# Redesigning a nanobody against the phosphatase KdsC

The target is bacterial 3-deoxy-D-manno-octulosonate 8-phosphate phosphatase, KdsC: MTKKLNFSDIEILVFDVDGVLTDGKIYLSENGVETKTFFAHDGAGMKLAKKSGLKVGMISARTSHAASLRAKELGVDFYIEGCKDKYKALKPLLEEFKIDVKNLFYMGDDIVDIELLKLAAISATVPNAPEYIKDCADFVTSKNGGCGAVREVCDIILKEKGLLLKFLNSL

The starting nanobody, numbered sequentially rather than by an antibody scheme: QVQLQESGGGLVQAGGSLRLSCKASGISVKNYLVTWYRQAPGKERELVALIAPYDLTDTVDSVKGRFTISRDNVQNTVYLEMNNLKPEDTAVYYCNALNGERDETYWGQGTQVTVSS

All structures and binding outcomes here are computed predictions, and none has been checked by experiment.

## Step 1: Thr57 to Ala, Asp58 to Val

If Thr57 to Ala and Asp58 to Val are made in the binder's CDR2, binding is predicted to be much poorer. Thr57 hydrogen-bonds to target Lys159 through its backbone, while Asp58 rests against that lysine and target Leu165. Alanine could keep a backbone bond, so the lost negative charge is a plausible culprit, but the mutant cannot be placed reliably enough to tell. The starting design stays.

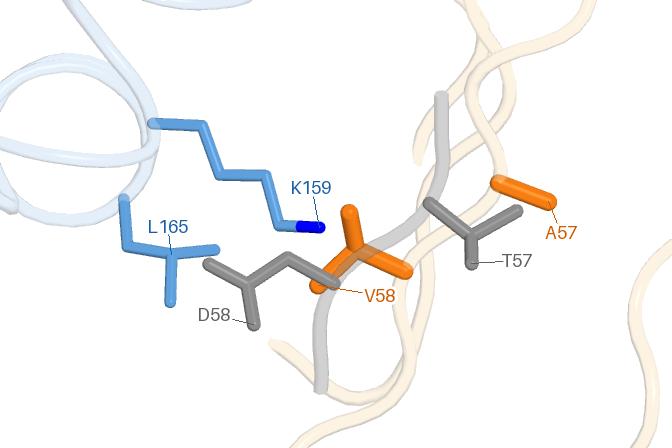
Thr57 to Ala and Asp58 to Val, with old side chains gray, new ones orange, and target Lys159 and Leu165 blue. Here and below, any dashes link polar atoms that lie close in one sampled model; the description keeps to bonds found in a majority of the models.

## Step 2: Tyr54 to Ser, Leu56 to Pro

With Tyr54 to Ser and Leu56 to Pro in CDR2, the predicted grip loosens. Tyr54 hydrogen-bonds to target His41 and covers target Lys143, Gly148 and Arg151; Leu56 lies along a target helix at Asp155, Ile156 and Lys159. The mutant's pose is uncertain, but serine offers far less surface and proline may distort the loop. Neither is kept.

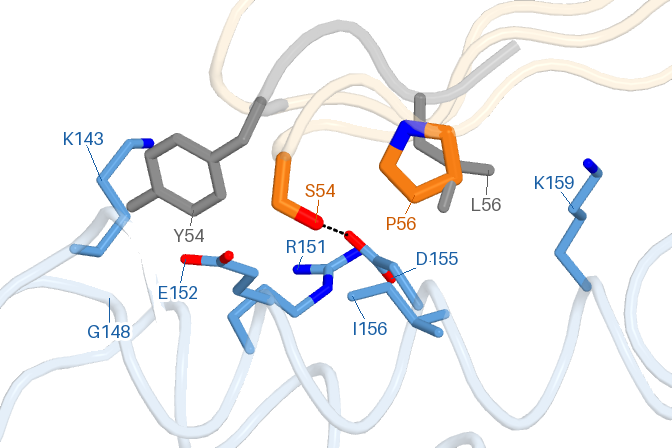
Tyr54 to Ser and Leu56 to Pro beside target Lys143, Arg151, Asp155 and Lys159.

## Step 3: Asp58 to Asn, Asn99 to Tyr

Given Asp58 to Asn in CDR2 and Asn99 to Tyr in CDR3, the nanobody is expected to bind much worse, so the pair is dropped. No dependable complex emerges. The charge beside target Lys159 is again gone, although a bulky ring might also fit poorly where Asn99 only grazes target Ala44.

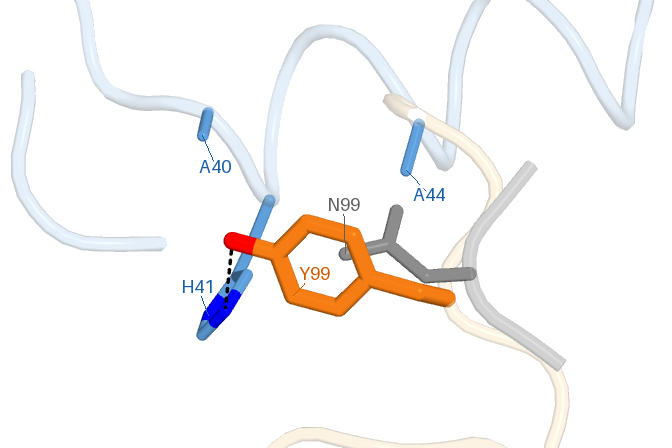
Asn99 to Tyr near target Ala40, His41 and Ala44.

## Step 4: Pro53 to Val, Tyr54 to Phe

The predicted outcome for Pro53 to Val and Tyr54 to Phe in CDR2, against the starting design, is a large gain. Val53 keeps proline's contact with target Arg151 and also reaches target His41. Phe54 gives up the hydrogen bond to that histidine but lies against it, retaining target Lys143, Gly148 and Arg151 and adding Glu152. The hydroxyl therefore seems dispensable, and the pair may seat the loop more snugly against the long lysine and arginine side chains. This becomes the best design so far.

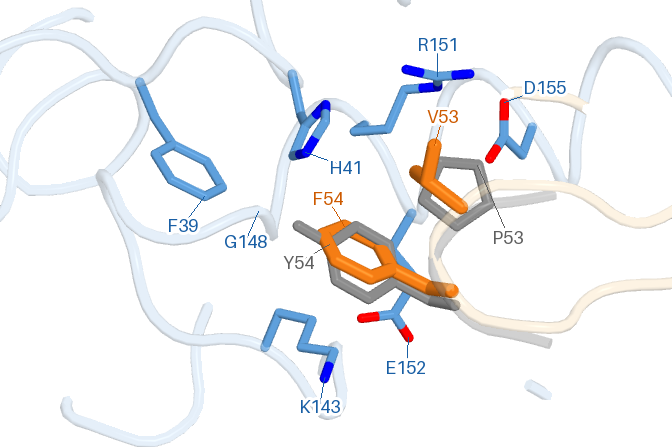
Pro53 to Val and Tyr54 to Phe among target His41, Lys143, Gly148, Arg151 and Glu152.

## Step 5: Asn31 to Gly, Glu101 to Arg

If Asn31 to Gly in CDR1 is combined with Glu101 to Arg in CDR3, binding is expected to be far poorer. Glycine loses the hydrogen bond to target His41. Glu101 has a salt bridge to target Arg70 and backbone-mediated hydrogen bonds with target Ala44 and Lys47, whereas arginine keeps only the contact with target Ala40. Relieving repulsion from target Glu73 apparently cannot repay these losses, and both mutations are discarded.

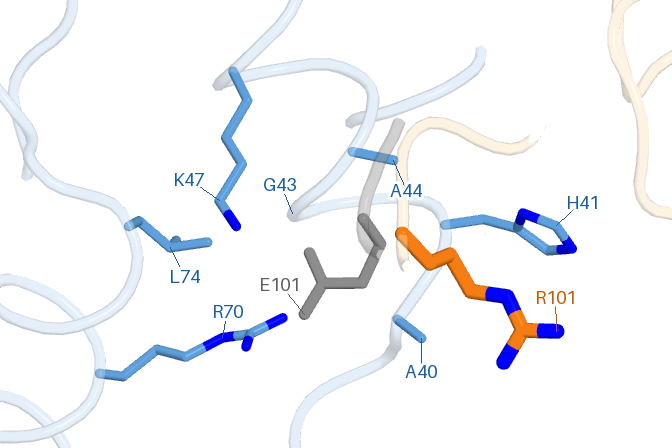
Glu101 to Arg beside target Ala40, Ala44, Lys47 and Arg70.

## Step 6: Phe54 to Leu, Leu56 to Phe

With Phe54 to Leu and Leu56 to Phe, the modelled grip loosens sharply. The swap leaves CDR2's composition intact yet yields no trustworthy pose, and it is not retained. Shape probably matters: the target surface around Gly148 may need a flat ring, or the helix at Ile156 may not accommodate one.

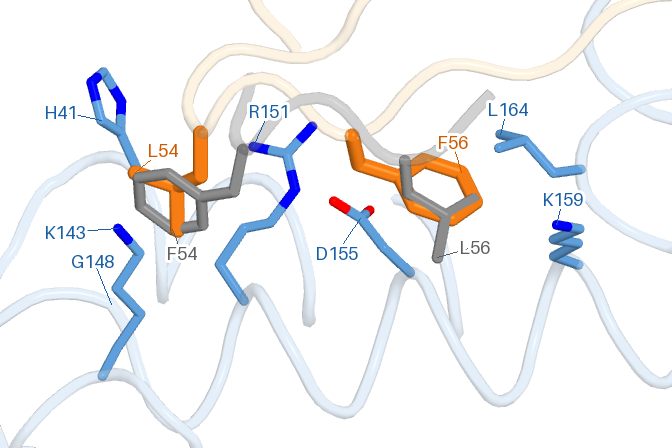
Phe54 to Leu and Leu56 to Phe near target His41, Gly148, Arg151 and Lys159.

## Step 7: Phe54 to Ile, Gly100 to Tyr

Given Phe54 to Ile in CDR2 and Gly100 to Tyr in CDR3, the nanobody is predicted to bind far worse. Its placement is unresolved, so the new contacts are unknown. Branched isoleucine may substitute poorly for the ring, and tyrosine may crowd target Ala44 and Lys47, which Gly100 just brushes. The step 4 design stands.

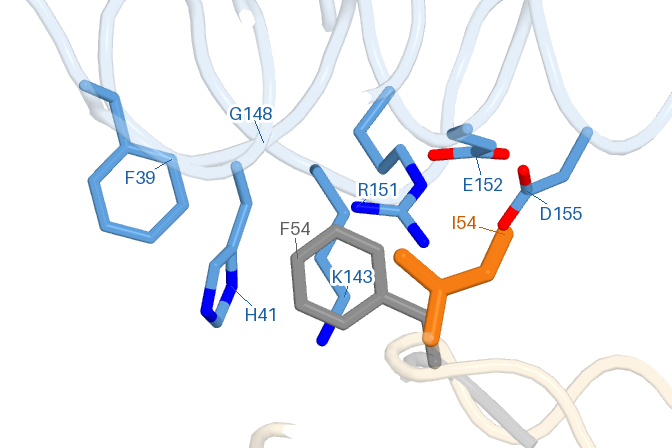
Phe54 to Ile among target His41, Lys143, Gly148 and Arg151.

## Step 8: Thr35 to Val, Phe54 to Asp

The computed outcome for Thr35 to Val in CDR1 and Phe54 to Asp in CDR2 is a large loss against the best design so far. Val35 meets target Leu168 more fully than threonine does. Asp54, however, abandons the ring's contacts and sits against target Asp155, like charge beside like. Lost packing and repulsion are the probable causes, and the pair is set aside.

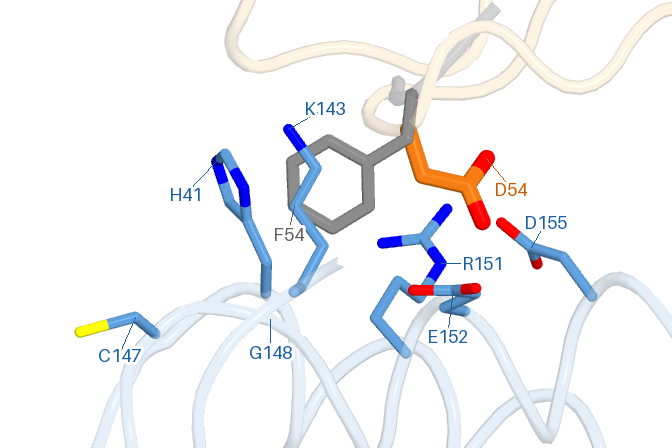
Phe54 to Asp near target Lys143, Arg151, Glu152 and Asp155.

## Step 9: Val53 to Asp, Leu56 to Arg

If Val53 to Asp and Leu56 to Arg are made in CDR2, binding is predicted to be much poorer. Asp53 looks attractive locally, with a hydrogen bond to target His41 and a salt bridge to target Arg151. But Arg56 only skims the helix that leucine lies against, Thr57 loses its bond to target Lys159, and binder Leu47 and Leu50 lose packing against target Asn169 and Leu165, respectively. The new polar contacts seem unable to offset this wider loosening, so neither mutation is kept.

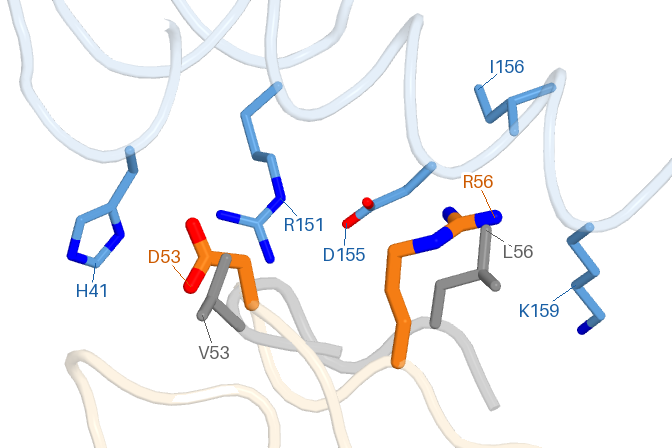
Val53 to Asp and Leu56 to Arg beside target His41, Arg151, Asp155 and Lys159.

## Step 10: Leu56 to Met, Thr59 to Glu

With Leu56 to Met and Thr59 to Glu in CDR2, the predicted grip tightens. Met56 holds target Asp155 and Lys159 but releases Ile156, and Glu59, like threonine, hardly reaches target Leu165. Elsewhere, binder Leu33 picks up target Leu164. Flexible methionine may let the surfaces settle together, though the contacts do not clearly explain the gain. Both mutations are carried forward.

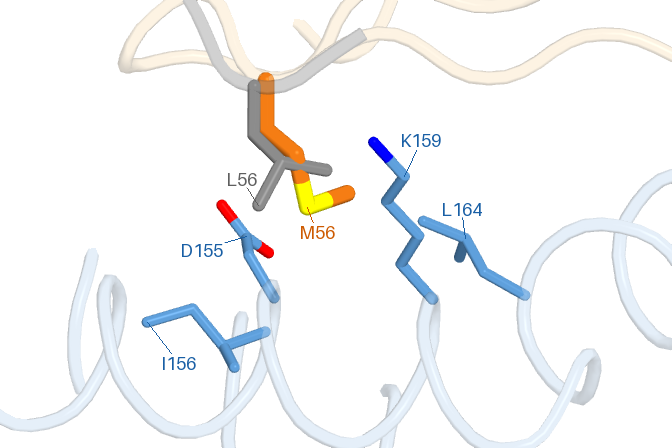
Leu56 to Met beside target Asp155, Ile156, Lys159 and Leu164.

## Step 11: Leu33 to His, Leu98 to Gly

Given Leu33 to His in CDR1 and Leu98 to Gly in CDR3, the nanobody is expected to bind much worse. His33 leaves target Leu164 but hydrogen-bonds to target Asn169 and the Leu168 backbone; binder Thr35 and Tyr37 also bond to that asparagine. Gly98 forfeits light contact with target Leu48, Phe167 and Leu168. Meanwhile Asn31 parts from target His41, and Tyr37 loses its bond to target Leu168. The interface seems to rearrange at the cost of hydrophobic cover and established bonds, and the variant is dropped.

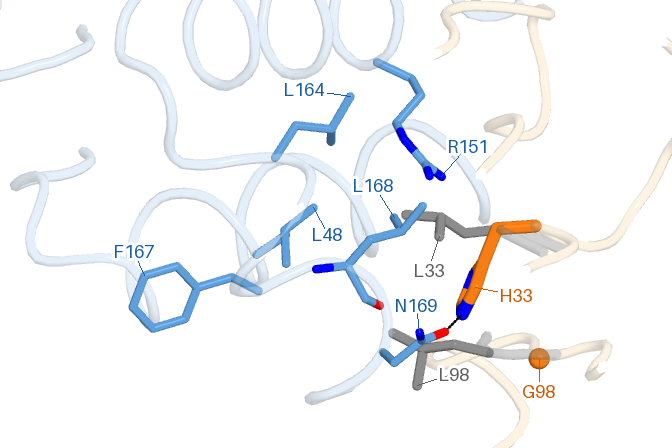
Leu33 to His and Leu98 to Gly near target Leu48, Leu164, Phe167, Leu168 and Asn169.

## Step 12: Val53 to Pro, Met56 to Leu

The predicted outcome for Val53 to Pro and Met56 to Leu, both CDR2 reversions, is a large loss against the best design so far. Proline still touches target His41 and Arg151, leucine regains target Ile156, and binder Leu33 loses target Leu164. Such small shifts hardly explain the drop, although proline's constrained backbone could contribute. Val53 and Met56 stay.

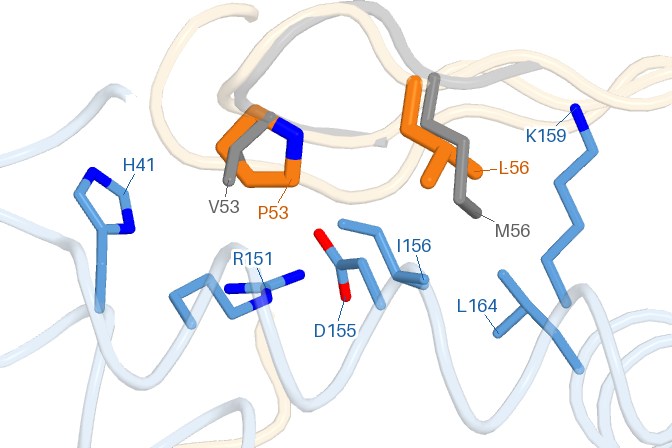
Val53 to Pro and Met56 to Leu beside target His41, Arg151, Ile156 and Leu164.

## Step 13: Thr35 to Tyr, Phe54 to Glu

If Thr35 to Tyr in CDR1 accompanies Phe54 to Glu in CDR2, binding is expected to be far poorer. Tyr35 settles against target Leu168, but framework Tyr37 loses its own packing there. Glu54 forms a salt bridge with target Lys143 while leaving target Gly148 and Arg151. An ion pair is probably poor compensation for the ring's broad surface, though either mutation could do harm. Neither is adopted.

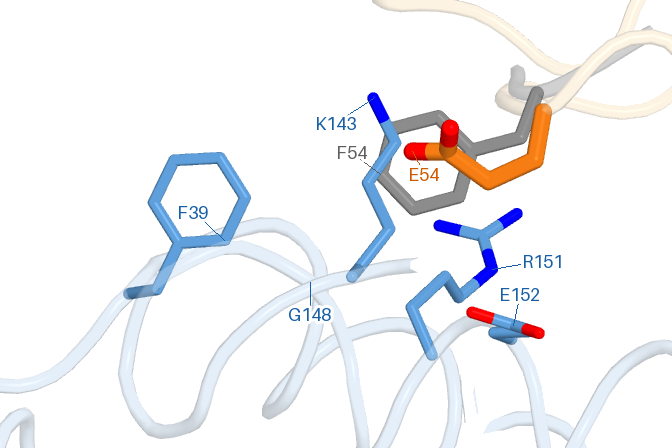
Phe54 to Glu near target Lys143, Gly148 and Arg151.

## Step 14: Phe54 to Ala, Asp58 to Ser

With Phe54 to Ala and Asp58 to Ser in CDR2, the computed grip loosens greatly, and no convincing arrangement is found. Alanine presumably cannot span target Lys143, Gly148 and Arg151, while serine removes the charge beside target Lys159. The two effects cannot be separated, and the step 10 design stands.

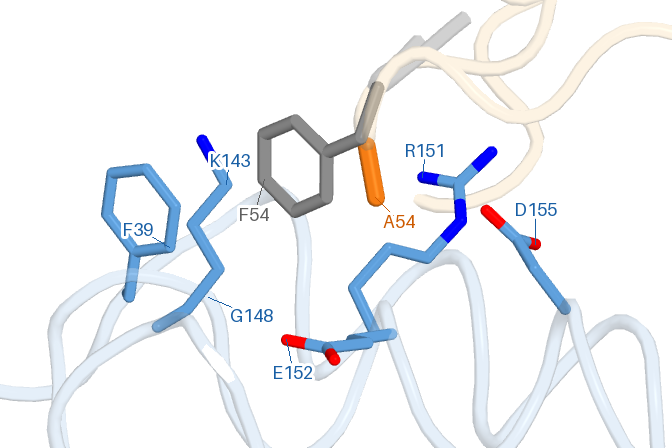
Phe54 to Ala among target Lys143, Gly148, Arg151 and Glu152.

## Step 15: Phe54 to Tyr, Met56 to Leu

Given Phe54 to Tyr and Met56 to Leu in CDR2, the nanobody is predicted to bind worse, so neither reversion is kept. Tyrosine preserves the ring's contacts and adds target Glu152, and leucine adds target Ile156, so the contacts do not account for the decline. It is milder than in step 12, which shares Leu56, hinting that proline at 53 costs more than a hydroxyl at 54.

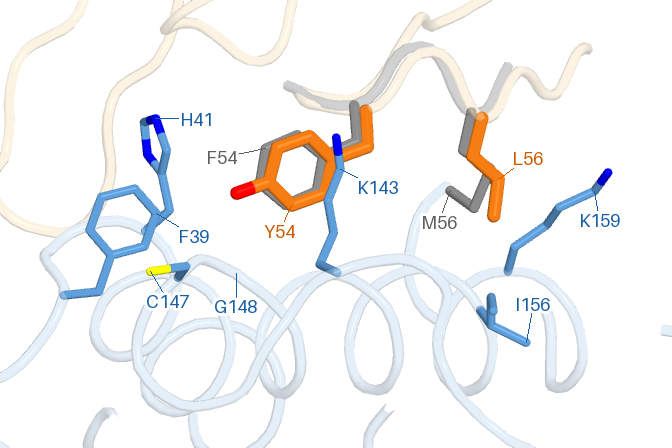
Phe54 to Tyr and Met56 to Leu near target Lys143, Gly148, Ile156 and Lys159.

## Step 16: Leu50 to Ala, Gly100 to Ala

The predicted outcome for Leu50 to Ala in CDR2 and Gly100 to Ala in CDR3 is a gain over the best design so far. Ala50 gives up target Leu164 and Leu165 and scarcely reaches Leu168. Ala100 nestles against target Ala44 and Leu48, where glycine offered little, and binder Leu98 gains target Phe167. Closer CDR3 packing may outweigh the losses, which also include Leu33's contact with target Leu164 and Asp103's salt bridge to target Lys51. Both alanines are carried forward.

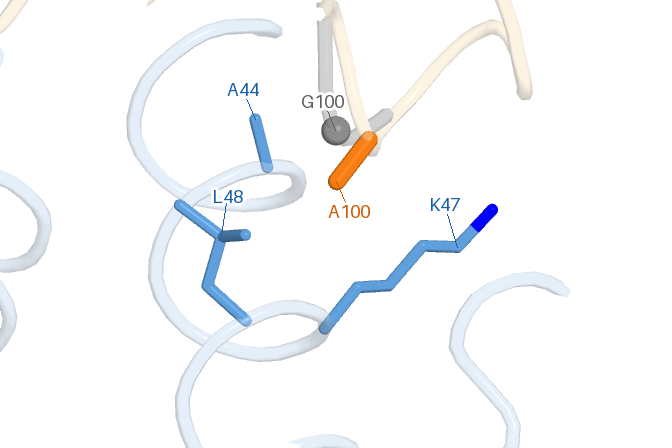
Gly100 to Ala beside target Ala44, Lys47 and Leu48.

## Step 17: Leu33 to Met, Thr35 to Ile

If Leu33 to Met and Thr35 to Ile are made in CDR1, binding is expected to be much poorer. Met33 keeps target Leu168 and adds Leu164, and Ile35 firms up threonine's glancing contact with Leu168. However, binder Leu98 loses target Phe167, Ala100 loses target Ala44, and framework Arg45 loses its hydrogen bond to the backbone of target Leu171. Extra bulk here may lift neighbouring regions away, and the pair is discarded.

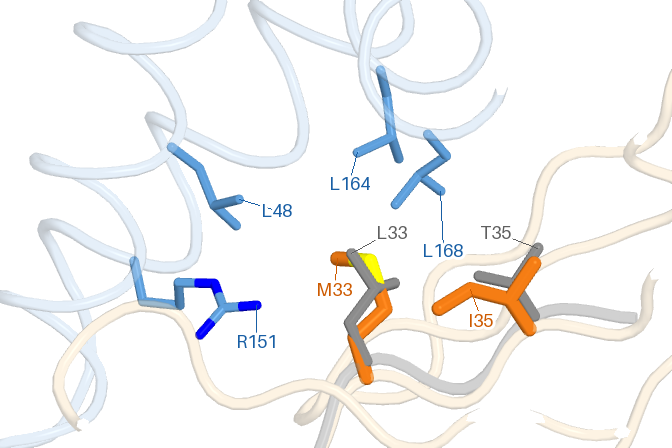
Leu33 to Met and Thr35 to Ile near target Leu48, Leu164 and Leu168.

## The resulting design

The best design overall comes from step 16 and is predicted to bind far better than the start. It carries Leu50 to Ala, Pro53 to Val, Tyr54 to Phe, Leu56 to Met, Thr59 to Glu and Gly100 to Ala.

Its sequence: QVQLQESGGGLVQAGGSLRLSCKASGISVKNYLVTWYRQAPGKERELVAAIAVFDMTDEVDSVKGRFTISRDNVQNTVYLEMNNLKPEDTAVYYCNALNAERDETYWGQGTQVTVSS

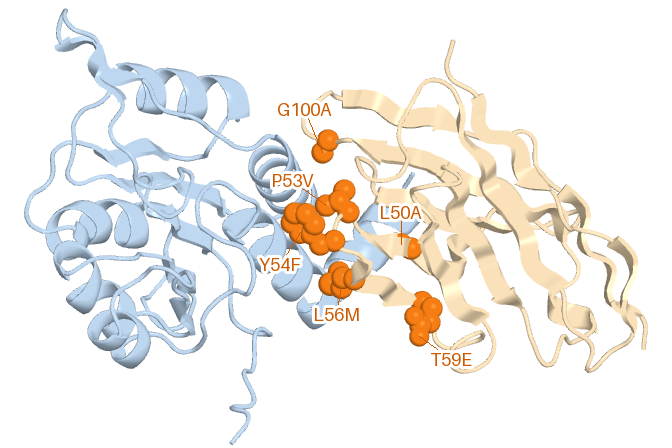
The final complex, with the target pale blue, the binder pale orange and side chains that differ from the start as orange spheres.

## What KdsC wants from a binder

The predictions favor a nonpolar CDR2 face, even against charged target residues: valine at 53 beside target His41 and Arg151, phenylalanine at 54 across target Lys143, Gly148 and Arg151, and methionine at 56 along target Asp155 and Lys159. They also favor keeping Asp58 and the Thr57 backbone bond at Lys159. Because the mutations come in pairs, these individual preferences remain inferences.

Around target Leu168, the favored design retains binder Leu33, a small Thr35, and framework Tyr37, Arg45 and Leu47, while alanine suffices at 50. Asn31 supplies a hydrogen bond to target His41. In CDR3, Leu98 meets target Phe167, a small nonpolar Ala100 fits target Ala44 and Leu48, and acidic Glu101 pairs with target Arg70.

The predictions disfavor variants that remove the ring at 54, charge positions 53 and 56, neutralize 58, reverse the charge at 101 or enlarge 35. Above all, they favor keeping the whole surface seated, since a new salt bridge or hydrogen bond repeatedly fails to rescue a design that loses packing elsewhere.